Scientist: The target is a Moritella viscosa protein of the group "RTX toxins and related Ca2+-binding proteins", possibly a single domain: MKLNKQKTALALLAVTTLWGCAPTEEEKKQKEEEEKNRPSISLQSVGTITEPVNGATSFPTTVSLSKTAAAKVTVQYAITPLTASGGSDFEVKTGLIEIPAGTLNADIDVTVYGDNVDENDEKFIISLSSPTNANMGNASQVITIMA

The starting antibody Fv, numbered sequentially along each chain, is: VH: QVQLQQSGADLVRPGASVKLSCTASGFTITRNYIHWVKQRPEQGLEWIGRIDPKNGNTKYAPKFQDKATLTADTSSNTAYLQLSSLTSEDTAVYYCGRIGRYSSWGQGTTLTVSS VL: DIVMTQSQKLMSTSVGDRVSITCKASQIVYTEVAWYQQKPGQSPKPLIYLASTRHTGVPDRFTGSGSGTDFTLTINNVQSDDLADYFCLQDFNDIYTFGAGTKLELK

Folding the sequences together gives this model.
């Protein structure tokens, strides 16, 4: 309870107002149990992708829950450059992944481009953010395009 | 097979510039980044920078941004490291090489800067 | 710049021992770490890339491990030929950095 708020009613409502503004021990315990029972959402490791000889190739990268959830799980994703050039080595994109209630995973399609011009291994990153109805597990990985 | 042959040892005066060479055989340099590394006597390895010989694009460690210039000549399959305004701090062995999966290194060039 | 710290500058060992050389990055570099061996008067020799993948011809007694910020090169059954300087390198972004090195010597 903030002292500057209740000067005229301080003594009368102090006890009940104090407990009414803060969560009870029972409410704290219930919230902690709900968070403990939430699944974790993680990127499954890929590590490397082989550059196609020419053109474009799409590879799935899997987003997985540790267990099924009672409600739909969502998470934002981003595919962004490190050493690789967006548009020429891979497709830069963002989006939302939805995992329906009772299911365990969904895929992000990752597109890489090849022209077999050089043997430089280039890198980009996939990241997750802002999960709903899940706790964040492994949130990012670097992918190396093997030439 | 694969070889990166570096230019011979050089003795230069302070304030001068020098251009070190690195010629590849067994692969075409346009297929890989060429990295340059400095090693002072009884010291560790310092990454100077790299060049993409295909297009001439370079990246440098901040410490070397105003000291080193990387170039390549694809017709001679050769990468170059130019060092300017030489001081005794530039006395070192300089290596060229590839980093990562195809890692391979030249034999090193000893540069001595002495008055 | 990402700093790569090899806290042990000198390690003494015996033939047949197991030795672990550590390297710590100042920020997360995922698995983007390589290890190099250098003997006196020689150029660096590649051992490991992507934290744990051995280069062709590297004996399997050399193993790399770690991710994130903490990395280890382990040498099992040390041989006299393994006495050298060992350097980690981060190649996570466009600006690469080496650790200061760890010298391995016989006791």

Colleague: All structures and outcomes here are computed predictions, not measurements.

Scientist: Is the heavy Tyr33Trp mutant worth pursuing for binding?

Colleague: No, it is predicted to bind worse than the starting design, our template. This CDR-H1 tyrosine rests against target Asn120 and hydrogen-bonds to Glu122. Tryptophan yields no reliable pose, perhaps because its larger ring does not fit.

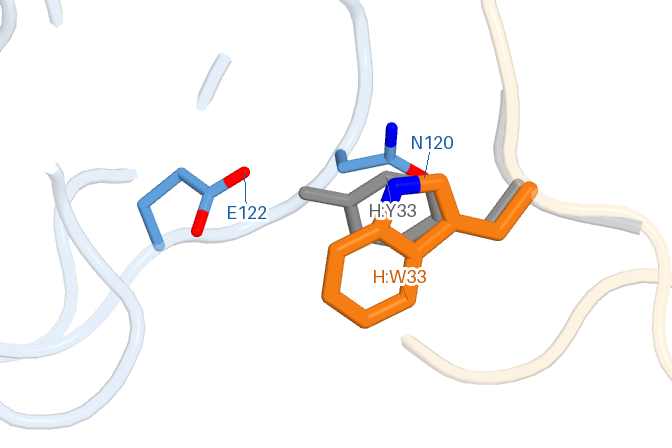
Heavy Tyr33Trp by target Asn120 and Glu122, with the old side chain gray, the new orange and target residues blue. Here and below, any dashes link polar atoms that lie close in one sampled model; the text follows the consensus of the predictions, so the two can differ.

Scientist: Would the antibody bind better or worse after light Glu32Gly?

Colleague: Worse, the prediction says. The CDR-L1 glutamate forms a salt bridge with target Lys123 and touches Val142. Glycine has no side chain for either job, and the mutant cannot be placed confidently.

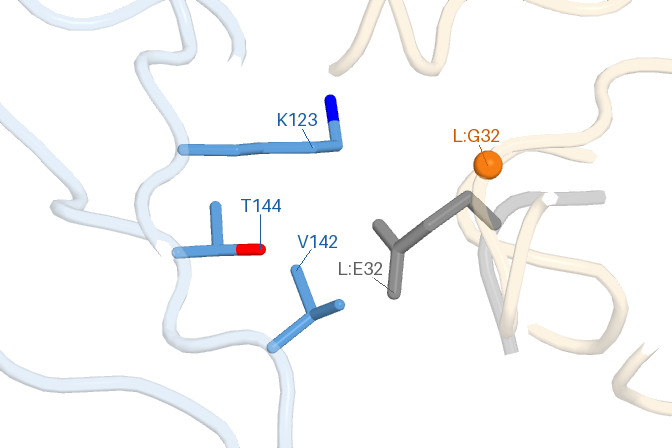
Light Glu32Gly by target Lys123, Val142 and Thr144.

Scientist: Is binding gained or reduced with heavy Lys54Ser plus light Tyr30Glu/Leu50Asp/Asn93Lys?

Colleague: Reduced, as modelled. Heavy Lys54 pairs with target Asp118, and light Tyr30 covers a patch of target strands, while light Leu50 and Asn93 only graze the surface. The new arrangement is uncertain, and no single replacement can be blamed.

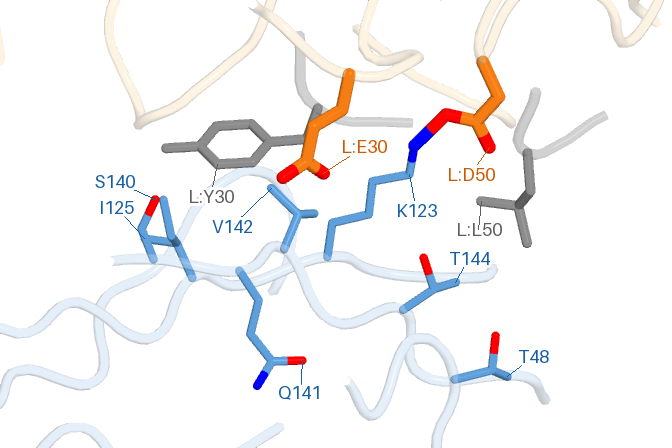
Light Tyr30Glu/Leu50Asp by target Thr48, Ile125, Val142 and Thr144.

Scientist: Is light Asp91Ser worth pursuing?

Colleague: No, predicted binding falls. This CDR-L3 aspartate holds target Lys123 through a backbone hydrogen bond and a salt bridge. Serine gives no dependable structure, plausibly because the charge pairing is gone.

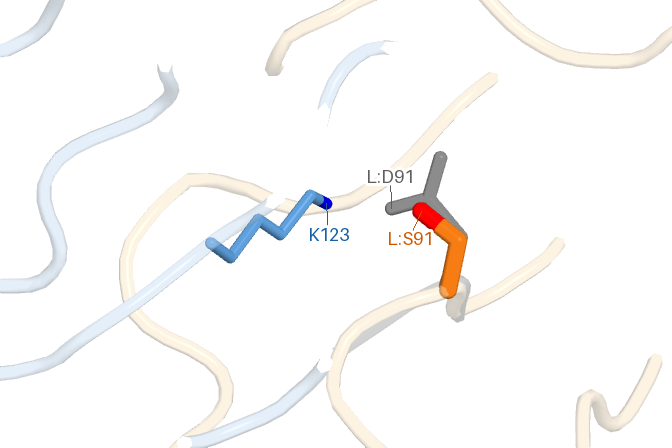
Light Asp91Ser, laid onto the template's pose, by target Lys123.

Scientist: Would binding be better or worse after heavy Arg31Asp?

Colleague: Worse, by the prediction. In CDR-H1, the arginine meets target Glu119 both backbone to backbone and through a salt bridge. The mutant's pose is unresolved, but aspartate would bring negative charge to an already acidic loop.

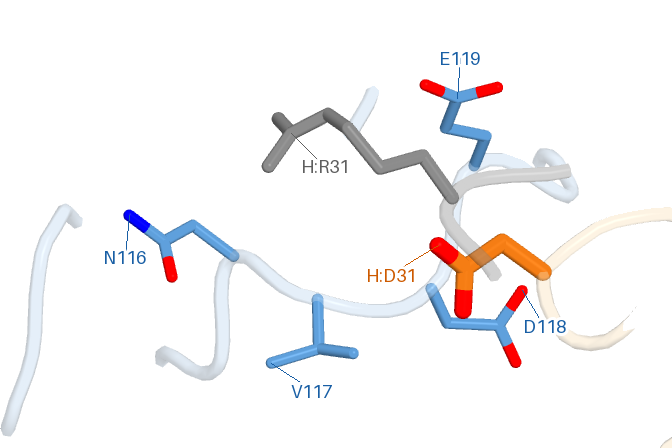
Heavy Arg31Asp by target Asn116 through Glu119.

Scientist: Is binding gained or reduced with light Asp91Asn?

Colleague: Reduced in the model, with no trustworthy pose. Asparagine keeps roughly aspartate's shape but is neutral. Together with the serine result, this suggests that target Lys123 needs a negative partner here.

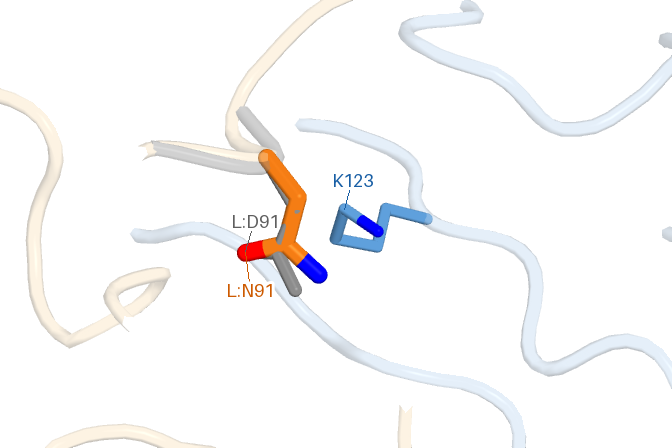
Light Asp91Asn by target Lys123.

Scientist: Is the light Tyr30Val mutant worth pursuing?

Colleague: No, weaker binding is expected. The CDR-L1 tyrosine lies across target Ile125, Ser140, Gln141 and Val142, hydrogen-bonding to Ser140. Valine's contacts are uncertain, but it is probably too short to span that patch.

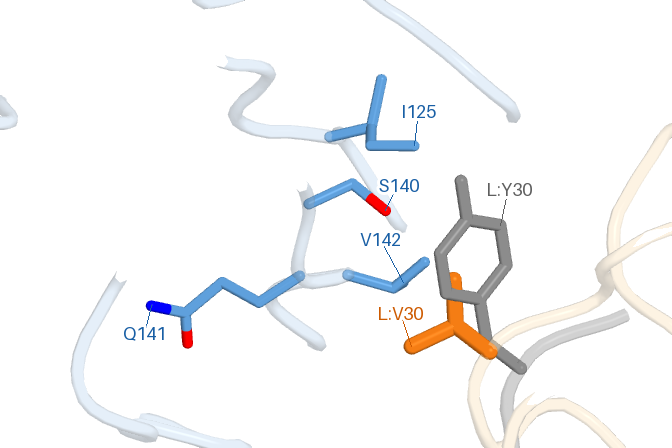
Light Tyr30Val by target Ile125 and Ser140 through Val142.

Scientist: Would it bind better or worse after heavy Asn32Ile/Arg101Leu/Tyr102Ile plus light Tyr30Thr?

Colleague: Worse, as computed. In CDR-H3, heavy Arg101 pairs with target Asp121, leans on Met146 and hydrogen-bonds to the Ala147 backbone. Heavy Tyr102 contacts target Glu119, which heavy Asn32 just brushes. The replacements strip polar groups from this charged region and remove the light Tyr30 ring. No clear pose emerges, and their effects cannot be separated.

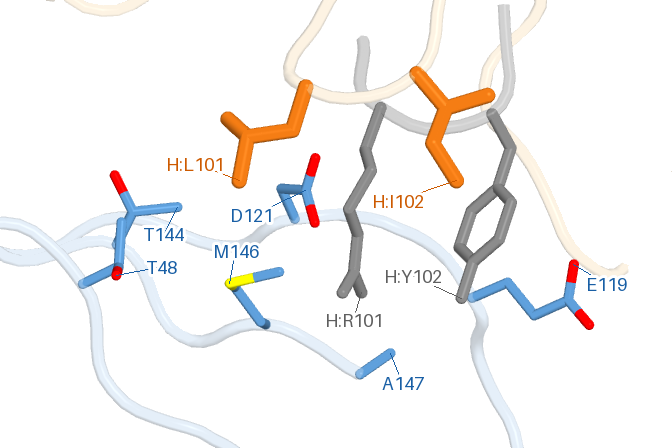
Heavy Arg101Leu/Tyr102Ile by target Glu119, Asp121, Met146 and Ala147.

Scientist: Is binding gained or reduced with heavy Tyr33Asn?

Colleague: Neither; predicted binding is about the same, so the template stays. Asparagine loses target Glu122 but keeps the packing and backbone hydrogen bond with Asn120, and adds a side-chain bond to it. That may offset the loss.

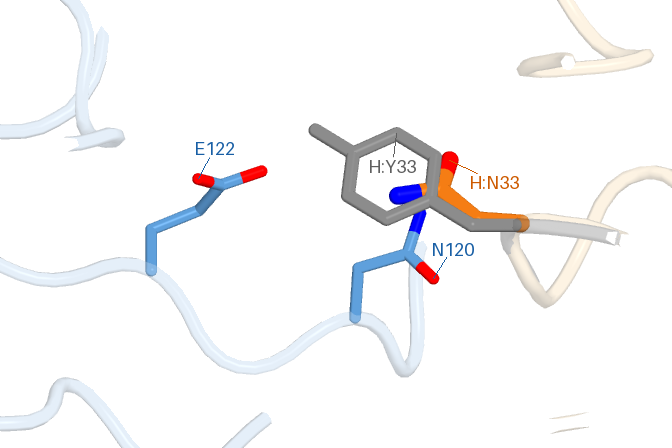
Heavy Tyr33Asn by target Asn120 and Glu122.

Scientist: Is heavy Arg31Lys/Tyr33Gly/Asp52Ser plus light Phe92Leu worth pursuing?

Colleague: No, it is modelled to bind worse. Replacing heavy Asp52 in CDR-H2 might ease repulsion from target Asp118. However, the mutant also alters the partner of target Glu119, deletes the ring beside Asn120 and Glu122, and trims the side chain against Leu82 and Val142. Without a credible pose, the cause stays open.

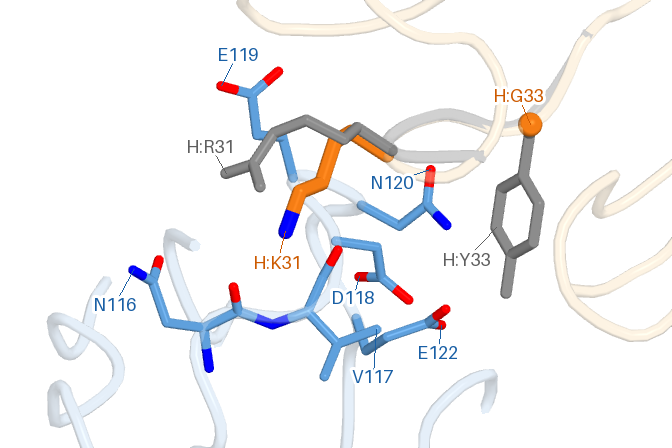
Heavy Arg31Lys/Tyr33Gly, laid onto the template's pose, by target Glu119, Asn120 and Glu122.

Scientist: Would binding be better or worse after heavy Arg31Thr?

Colleague: Worse is the prediction, and the placement is uncertain. Neutral threonine cannot form the salt bridge with target Glu119. Since aspartate also does worse, arginine's charge or reach seems to matter.

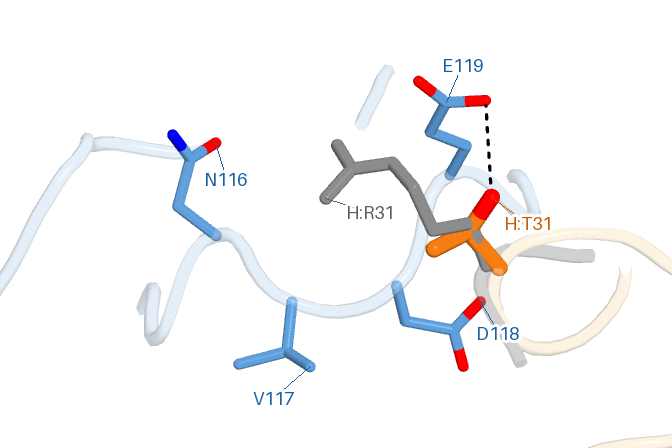
Heavy Arg31Thr by target Asn116 through Glu119.

Scientist: Is binding gained or reduced with light Tyr30Asn?

Colleague: Reduced, as computed, with no well-defined complex. Asparagine could hydrogen-bond to target Ser140 in principle, but offers little surface to Ile125 and Val142. As with valine, the missing ring is the likely problem.

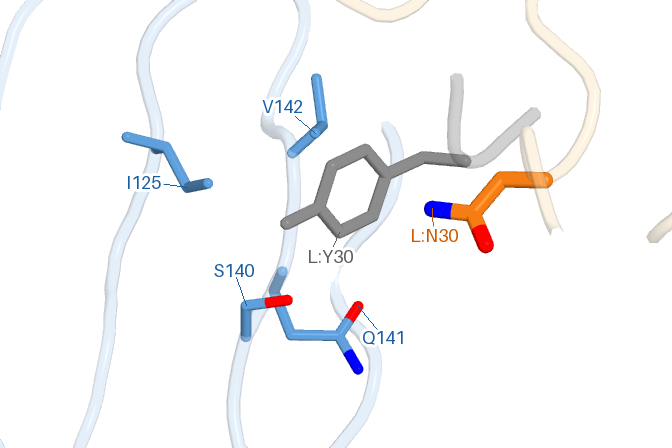
Light Tyr30Asn by target Ile125 and Ser140 through Val142.

Scientist: Is light Asp94Phe worth pursuing?

Colleague: Yes, it is predicted to bind far better and becomes the template. The CDR-L3 aspartate hardly reaches target Leu82 and Thr83. Phenylalanine settles against Thr83, and neighbouring light Asn93 now rests on target Leu82. This uncharged stretch of loop probably prefers a hydrophobic ring to a carboxylate, which is costly to take out of water.

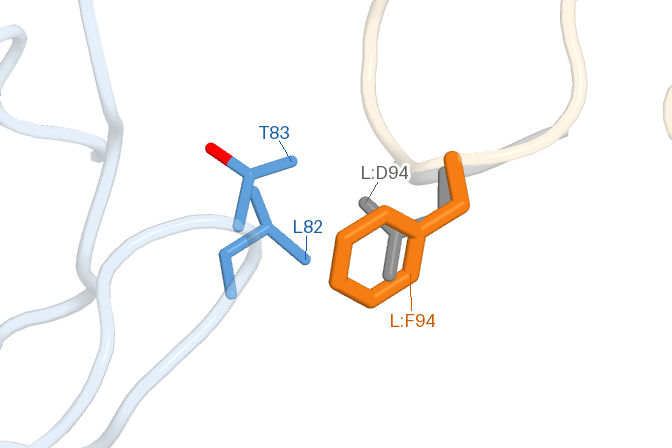
Light Asp94Phe by target Leu82 and Thr83.

Scientist: Would that template bind better or worse after heavy Tyr102Lys?

Colleague: Far better in the model, so the lysine joins light Phe94 in the template. Where tyrosine only lies against target Glu119, lysine forms a salt bridge. Heavy Asn32 also gains a hydrogen bond to that glutamate, and heavy Arg31 bonds to the backbone of target Asn116 and Val117. Matching the charge appears to seat the acidic loop more snugly.

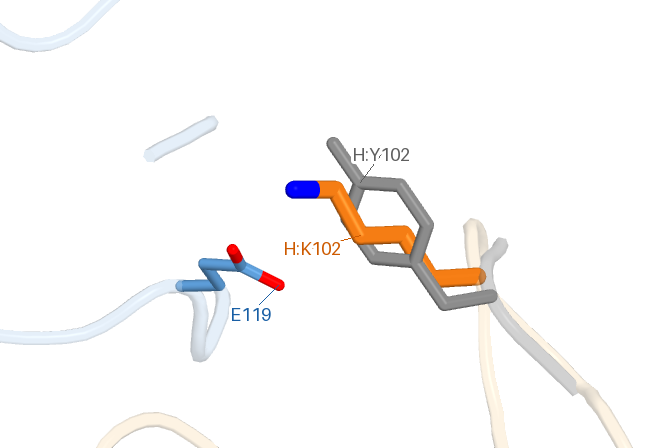
Heavy Tyr102Lys by target Glu119.

Scientist: Is binding gained or reduced with light Glu32Gln?

Colleague: Predicted binding is reduced, so the template keeps glutamate. Glutamine still touches target Lys123 and Val142, but the salt bridge to the lysine becomes a hydrogen bond, presumably a weaker attraction.

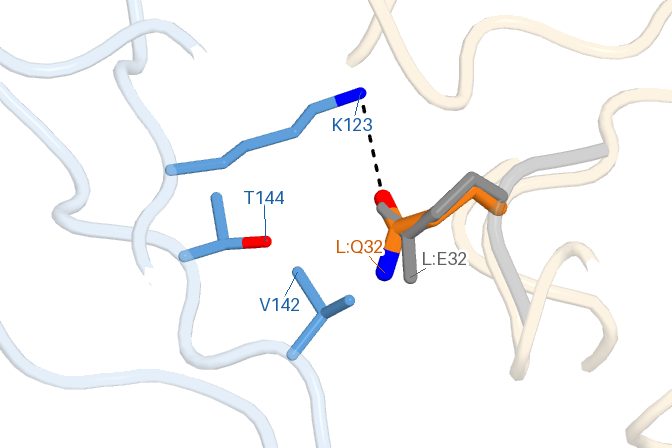
Light Glu32Gln by target Lys123, Val142 and Thr144.

Scientist: Is light Phe92Leu worth pursuing?

Colleague: Not for binding, which is expected to be similar, and the template stands. The CDR-L3 phenylalanine presses on target Leu82 and Val142, whereas leucine only skims them. Light Tyr30 meanwhile picks up target Ile125, a contact also seen at the start. The ring at light 92 seems dispensable.

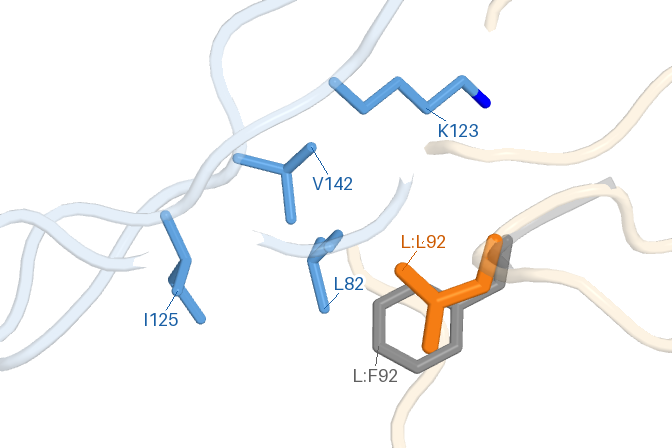
Light Phe92Leu by target Leu82, Lys123, Ile125 and Val142.

Scientist: Would it bind better or worse after heavy Ile29Phe/Gly100Thr plus light Glu32Gln/Phe92Leu?

Colleague: Better, by the prediction, and all four enter the template. Light Gln32 again trades the salt bridge to target Lys123 for a hydrogen bond, and light Leu92 makes only glancing contact. Heavy positions 29 in CDR-H1 and 100 in CDR-H3 have no consistent target contact before or after.

Elsewhere, the heavy Arg31 backbone gains a hydrogen bond to target Asn120, heavy Lys102 bonds to the target Glu119 backbone, and light Tyr30 picks up target Ile125. Heavy Arg31 and Arg98 lose salt bridges to target Glu119, and the former also loses its bond to the target Val117 backbone.

These contacts do not clearly explain the gain. Taken singly, the light replacements are unfavorable or neutral, so the heavy pair may reshape the loops, but neither is tested alone.

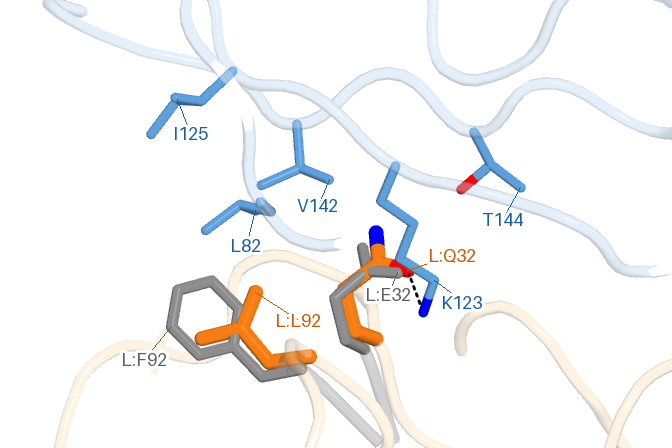
Light Glu32Gln/Phe92Leu by target Leu82, Lys123, Ile125 and Val142.

Scientist: Which design is best overall?

Colleague: That one, with heavy Ile29Phe/Gly100Thr/Tyr102Lys and light Glu32Gln/Phe92Leu/Asp94Phe. It is predicted to bind far better than the start, with a confidently modelled interface: VH: QVQLQQSGADLVRPGASVKLSCTASGFTFTRNYIHWVKQRPEQGLEWIGRIDPKNGNTKYAPKFQDKATLTADTSSNTAYLQLSSLTSEDTAVYYCGRITRKSSWGQGTTLTVSS VL: DIVMTQSQKLMSTSVGDRVSITCKASQIVYTQVAWYQQKPGQSPKPLIYLASTRHTGVPDRFTGSGSGTDFTLTINNVQSDDLADYFCLQDLNFIYTFGAGTKLELK

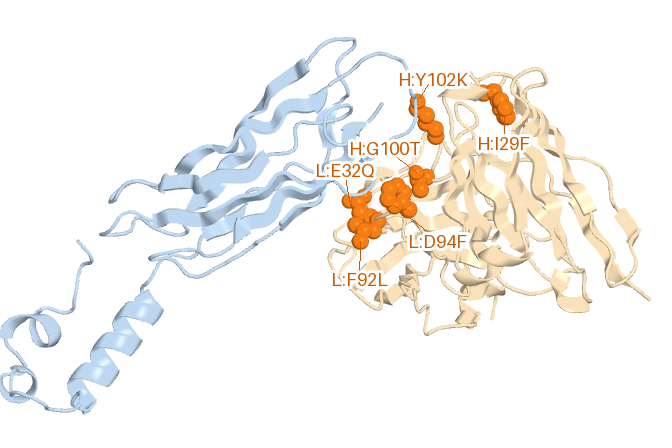
The final complex, with the target pale blue, the antibody pale orange and side chains that differ from the start as orange spheres.

Scientist: What does this target want from a binder?

Colleague: The predictions favor positive and hydrogen-bonding side chains along the target's acidic stretch from Asp118 to Glu122: arginine at heavy 31, lysine at heavy 102, and tyrosine or asparagine at heavy 33. Heavy Asn32, Lys54 and Arg101 also make contact, though no mutant isolates them.

On the light chain, they favor aspartate at 91 for target Lys123, tyrosine at 30 over the strands, and phenylalanine at 94 against target Thr83. Light 92 tolerates leucine. Light 32 prefers glutamate in single comparisons, with glutamine carried only in combination.

They argue against aspartate or threonine at heavy 31, tryptophan at heavy 33, small side chains at light 30, glycine at light 32, and losing the charge at light 91.